Substitutions in a minibinder against a Myxococcia translation initiation factor

The binder covered a patch of strands and adjoining loops on a translation initiation factor from Myxococcia, where glycines and small or aliphatic side chains lay between lysines and arginines. All structures and binding outcomes described here came from computation, and none was measured.

Target sequence: MPESARPAPGLGKLVLQREKKGRGGKTVTRVRGLPPDELPRWAGDLKRALGCGATVEGDDVVLLGDLVGRAADWLTARGAKQVVRGN

Starting binder, 90 residues: SREMERAFRKAMEVLKKVDVEKMIELVREDFKPFLDDEEIELAVSFVREAAKGNEERAREIKEKMRERMGDNGTLYFFKFIEDVKDEVNQ

The two are predicted to dock like this:
């Protein structure tokens, strides 16, 4: 039987990127590197913590707004080993 | 906060001058993946009350929006209204 990881340690490396999206090219914040099987939970947690809209898109969480700094701080406090800002 | 109050005031002024139903359509389209149904309906209610000039009611709705979707989400919504106003009035 293949061995499964249990339990996972805290978050590893995350990448945060600003993107332009939607009408008027409004800024969103993309969070890459979160555990794929927990994305809806992370999206909900970030939404509540940062006071923003949030969704899951592919393997990422996308936050409404320019929230790289605040998301980086919050994720670091939650155990992320490394948070890289893509811009 | 002063930023929140300025954004609220600008949104009120914009919404008195736009096609209300077109603005609501854009709000639903752009926010649907990011907000739940209750948050969307609060945003729609804000647009309707602001367009009627009902400042007291609009301010009550703003406070409910802040409670449910946070300050950043509420500010994003107000700035969205300002940013799309010209598209709505075509």
């Amino acid at each position: 039987m293949p061995e499964s990881a249990r339990p996972a340690p805290g978050l590893g490396k995350l990448v945060l990127q600003r993107e332009k999206k939607g009408r008027g090219g409004k800024t969103v914040t993309r969070v890459r590197g979160l555990p794929p099987d927990e994305l809806p939970r992370w999206a909900g947690d970030l939404k509540r913590a940062l006071g923003c809209g949030a969704t899951v898109e592919g393997d990422d969480v996308v936050l409404l707004g320019d929230l790289v700094g605040r998301a980086a701080d919050w994720l670091t406090a939650r155990g992320a080993k490394q948070v890289v800002r893509g811009n | 906060s002063r930023e929140m109050e300025r954004a609220f005031r600008k949104a009120m002024e914009v919404l008195k001058k736009v096609d209300v139903e077109k603005m609501i359509e854009l709000v639903r389209e752009d926010f649907k993946p990011f907000l739940d149904d209750e948050e969307i309906e609060l945003a729609v209610s804000f647009v309707r009350e602001a367009a009627k000039g009902n400042e007291e009611r609009a301010r009550e709705i703003k406070e409910k929006m802040r409670e449910r979707m946070g300050d950043n989400g509420t500010l994003y919504f107000f700035k969205f209204i300002e940013d799309v106003k010209d598209e709505v009035n075509q």

Initially, the binder's second helix laid Phe34 across the target's strands, while its fifth helix ran past target Gly51, Leu67 and Lys26. Acidic binder residues paired with target Arg23, Lys26 and Lys47. Each mutant was made from the best design so far, the incumbent, and compared with it. All substitutions were in the binder.

With M69N/N72L, the modelled interface deteriorated, and the starting design stayed. Binder Met69 had shared a backbone hydrogen bond with target Cys52, and Asn72 had bonded to the backbones of target Leu50 and Gly51. Leucine cannot form side-chain hydrogen bonds, but the mutant could not be placed reliably, so the cause remained uncertain.

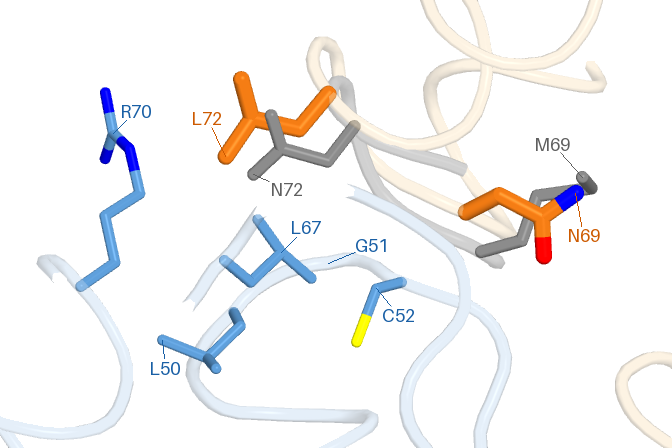
M69N/N72L near target Leu50, Gly51, Cys52 and Leu67, with old side chains in gray, new ones in orange and target residues in blue. These views use one predicted model apiece and draw its polar contacts as dashes; some don't hold up in repeat predictions, and the text doesn't count them.

F34Y/L35F was expected to be a much stronger binder and became the incumbent. Tyr34 kept phenylalanine's packing on target Gly53, Ala54, Thr55, Val62 and Leu64, and its backbone bond to Ala54. In the adjoining binder loop, Leu35 had only grazed the target, whereas Phe35 lay against target Cys52, Gly53 and Leu64. Binder Pro33 also settled onto target Thr55, although Asp30 and Met69 lost hydrogen bonds to the target's backbone. The broader aromatic cover plausibly helped, but neither substitution was tested alone.

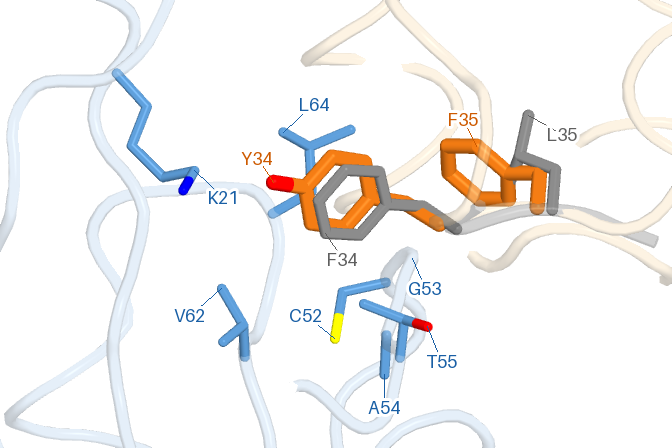
F34Y/L35F with target Cys52, Gly53, Ala54, Thr55, Val62 and Leu64.

K10R/K79E was computed to be favorable and was carried forward. Neither binder lysine had made a lasting contact, nor did Arg10, but Glu79 in the fifth helix formed a salt bridge with target Lys26. Binder Asp83 now packed against that lysine too, and Asp30 regained its bond to the backbone of target Arg23. Reversing a positive charge near a target lysine was the likelier explanation.

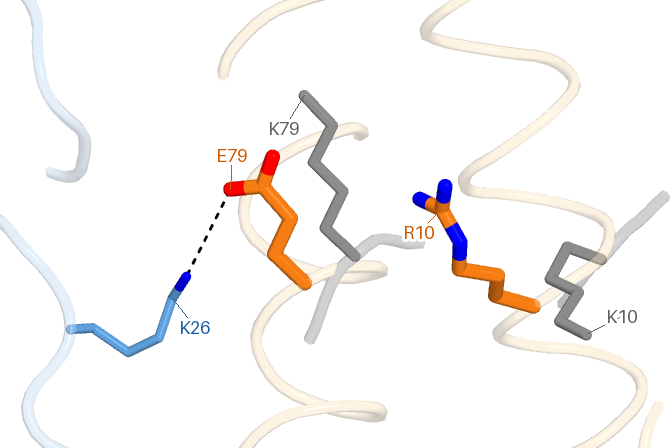
K10R/K79E, shown with target Lys26.

E39L made the modelled interface deteriorate sharply and was discarded. Glu39, in the binder's third helix, had formed a salt bridge with target Lys47, while leucine found no stable partner. Binder Tyr34, Phe35 and Gly73 also lost contacts with target Lys47, Cys52 and Gly51, respectively, suggesting that the charge pair steadied this whole edge.

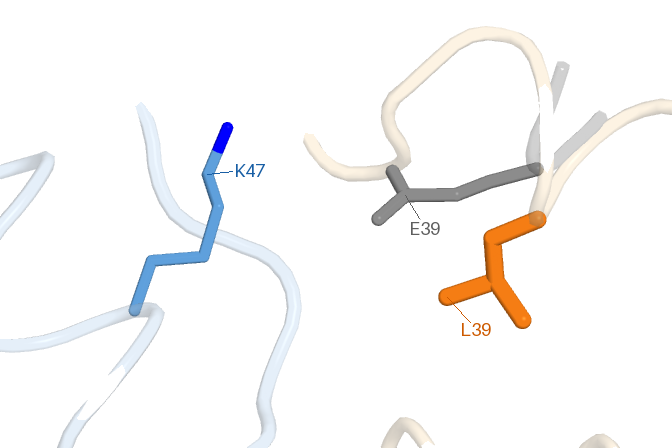
E39L beside target Lys47.

M69Q/G70Y was computed to be highly unfavorable and was not kept. These positions, where the binder's fourth helix gives way to a loop, only brushed the region around target Gly51 before and after. Binder Phe31 gained packing on target Leu64, but Phe35 lost its hold on Cys52 and Leu64, and Asp83 no longer packed on target Lys26. Replacing a flexible glycine may have shifted the binder, although the glutamine could also have contributed.

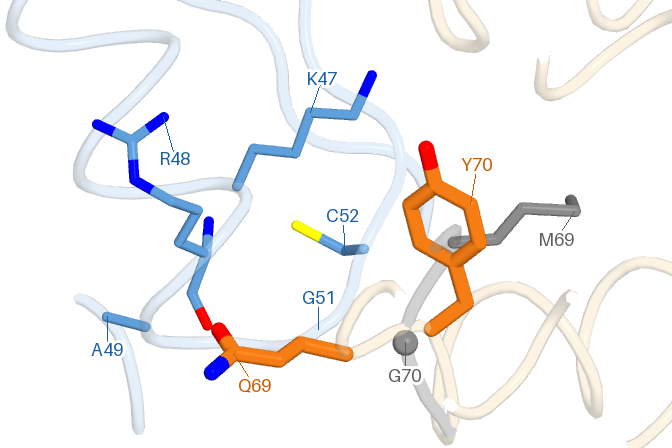
M69Q/G70Y near target Lys47, Gly51 and Cys52, with the old binder superimposed on the new pose.

Y34W was expected to be a far weaker binder, so tyrosine stayed. Tryptophan retained the old contacts and reached further, to target Lys21 and Val28. However, binder Leu26 lost its packing on target Arg23, and Asp30 lost both its salt bridge and its hydrogen bond there. The larger ring apparently gained its own contacts at the expense of others along the second helix.

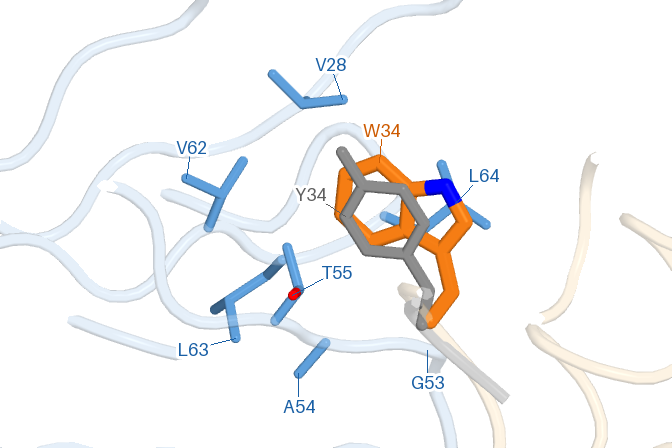
Y34W among target Val28, Gly53, Ala54, Thr55, Val62 and Leu64.

The modelled interface deteriorated with E29M/E79A, leaving the incumbent in place. The binder's glutamates had formed salt bridges with target Arg23 and Lys26, respectively, and their neutral replacements scarcely reached those residues. Binder Asn72 also slipped off target Leu67. Lost charge pairing was the probable cause, though the share of each site was unresolved.

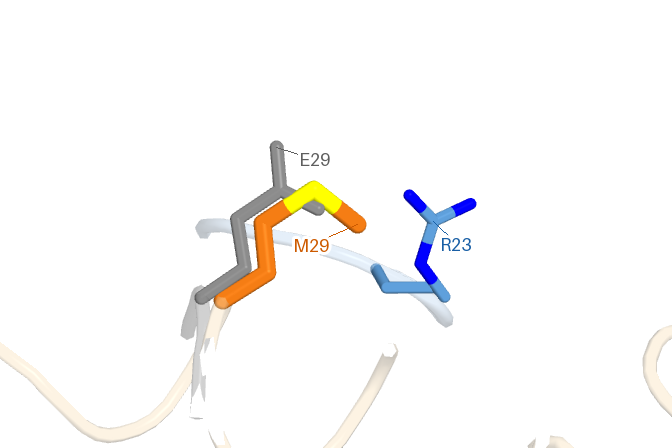
E29M beside target Arg23.

Y34M/F35W proved strongly unfavorable in the computation and was dropped. It replaced both rings covering target Gly53 and Leu64, one with a flexible chain and the other with a bulkier ring. No dependable complex emerged from which to read new contacts.

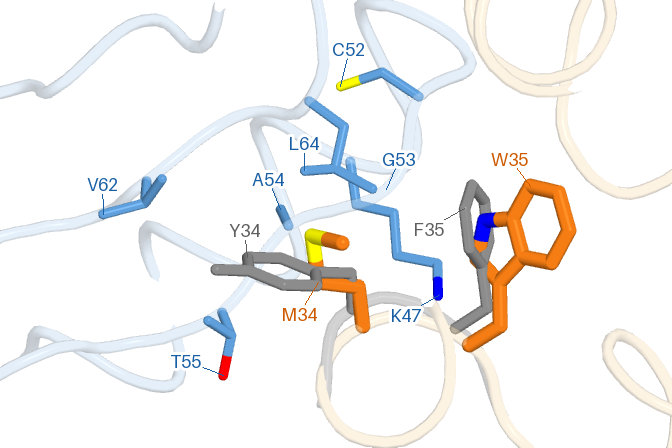
Y34M/F35W laid onto the earlier design's pose, with target Cys52, Gly53, Thr55, Val62 and Leu64.

L26E/Y34M was expected to bind much more weakly and was also set aside. Binder Leu26 had packed on target Arg23, which a glutamate might in principle attract, but the mutant's placement was too uncertain to tell. The methionine it shared with the preceding mutant cast suspicion on the loss of the Tyr34 ring.

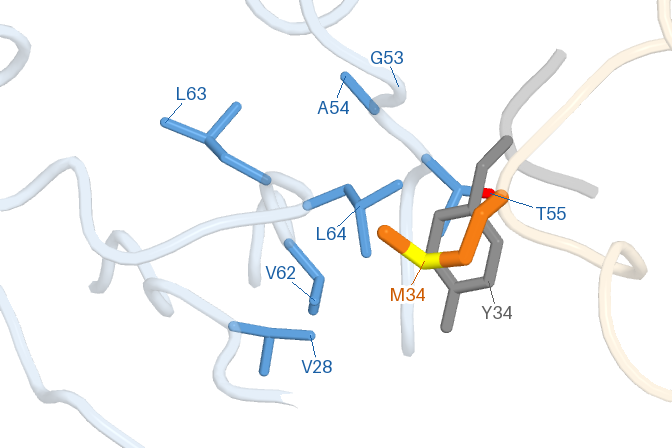
Y34M near target Gly53, Ala54, Thr55, Val62 and Leu64.

Y34L caused a large deterioration in the modelled interface and was rejected. With this substitution alone, tyrosine's well-defined seat on the target's strands gave way to an unreliable pose. Hydrophobicity was apparently insufficient: a branched chain probably could not cover this surface as a flat ring did.

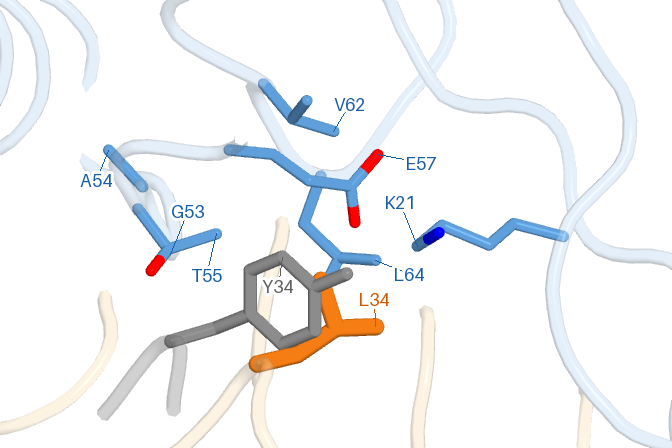
Y34L with target Gly53, Ala54, Thr55, Val62 and Leu64.

N72Q/E87D was computed to be unfavorable and was not adopted. Each substitution changed a side chain in the binder's fifth helix by one methylene. The longer Gln72 kept contact with target Gly51 and Leu67 and added Cys52, but lost asparagine's hydrogen bonds to target Arg70 and the Leu50 backbone. The shorter Asp87 lost glutamate's packing and salt bridge with target Arg23. Reach seemed to matter at one or both sites.

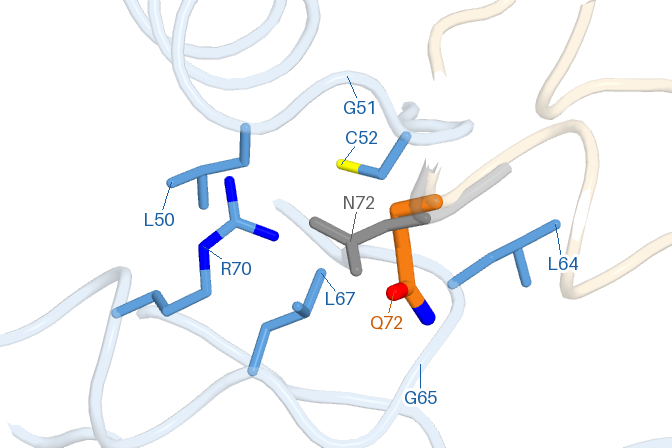
N72Q near target Leu50, Gly51, Cys52, Leu67 and Arg70.

The modelled interface improved with L26V/E56K, which became the incumbent. Binder Val26 packed on target Arg23 as leucine had, and position 56, in the fourth helix, made no persistent contact with either charge. The contacts did not explain the gain.

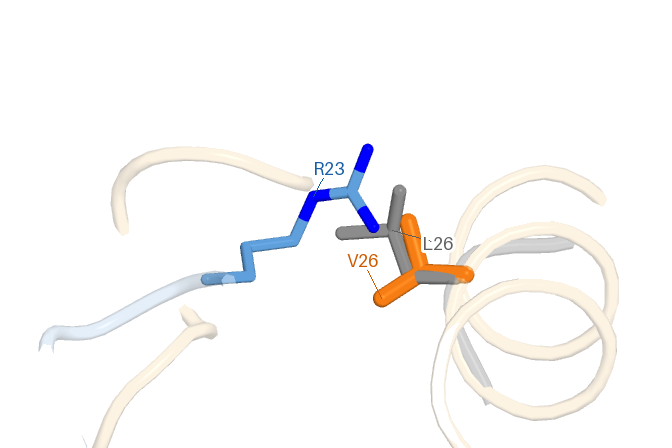
L26V beside target Arg23.

F80Y was expected to be a stronger binder and was retained. Both rings, in the binder's fifth helix, packed on target Lys26, and the only other difference was that binder Asn72 lost its bond to target Arg70. A hydroxyl may suit the polar surroundings of a lysine, but no new bond accounted for the result.

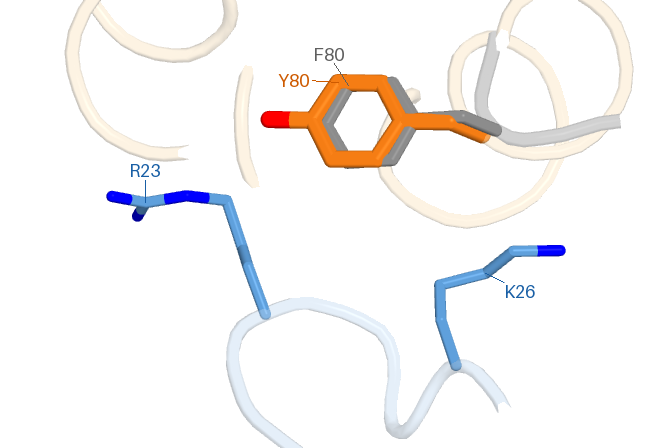
F80Y with target Arg23 and Lys26.

R9E/A51G was computed to be about neutral, and the incumbent stood. These positions, in the binder's first and third helices, did not engage the target before or after, consistent with their small effect.

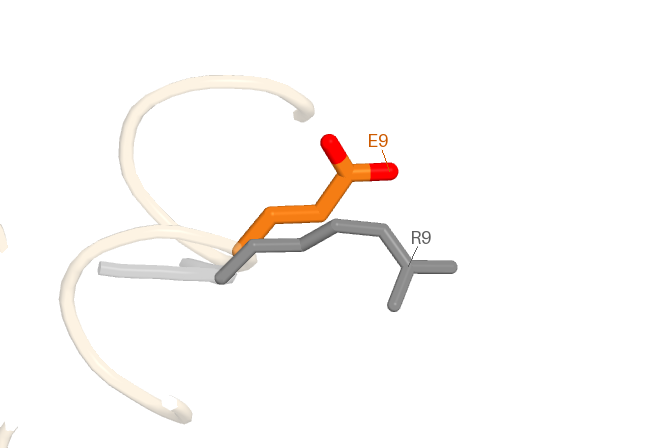
R9E, with no target residue close enough to draw.

D36N left the modelled interface essentially unchanged and was not taken up. Aspartate and asparagine at this binder loop position both made only glancing contact with target Lys47, so the charge here appeared dispensable.

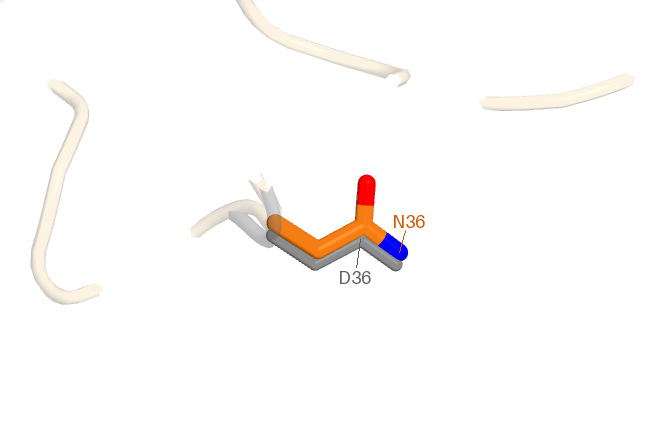
D36N, with no target residue near enough to show.

Y34F/F35M was expected to be a weaker binder and did not replace the incumbent. Phe34 reproduced tyrosine's contacts, but Met35 gave up the packing on target Cys52, Gly53 and Leu64 and merely skimmed Lys47. Binder Phe31 gained contact with target Leu64. The pattern implicated the missing ring at position 35, although a role for the Tyr34 hydroxyl could not be excluded.

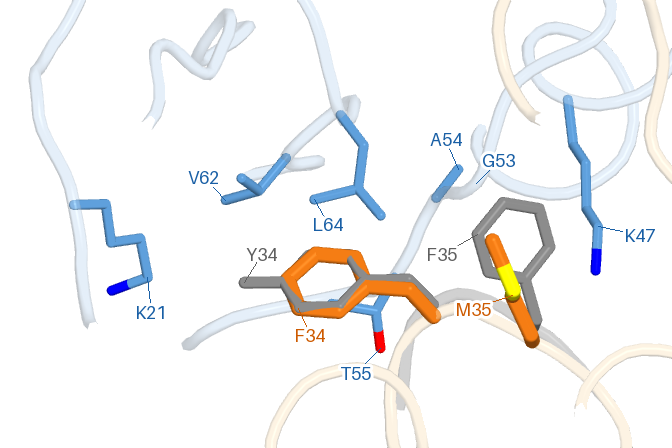
Y34F/F35M with target Lys47, Gly53, Ala54, Thr55, Val62 and Leu64.

The best design overall carried K10R/L26V/F34Y/L35F/E56K/K79E/F80Y. It had a confidently modelled interface and was expected to be a much stronger binder than the starting design.

Final binder: SREMERAFRRAMEVLKKVDVEKMIEVVREDFKPYFDDEEIELAVSFVREAAKGNEKRAREIKEKMRERMGDNGTLYFFEYIEDVKDEVNQ

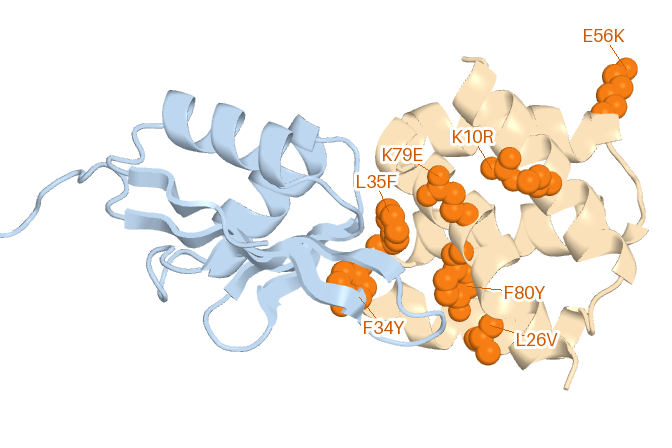
The final complex, with the target in pale blue, the binder in pale orange and side chains differing from the start as orange spheres.

For this target, the predictions favored neighboring aromatic rings, tyrosine at binder position 34 and phenylalanine at 35, over target Cys52 to Thr55, Val62 and Leu64. Around them, they favored acidic side chains: Glu29, Asp30 and Glu87 for target Arg23, Glu79 and Asp83 for Lys26, and Glu39 for Lys47. Binder Val26 and Val84 supplied packing on target Arg23, and Tyr76 and Tyr80 on Lys26, while Asn72 and Gly73 bonded to the target backbone at Leu50 and Gly51. The predictions argued against tryptophan or aliphatic chains at position 34 and against leucine in place of Glu39. Less certainly, because these changes came in pairs, they discouraged neutralizing Glu29 and Glu79, shortening Glu87, or replacing Phe35, Met69, Gly70 or Asn72.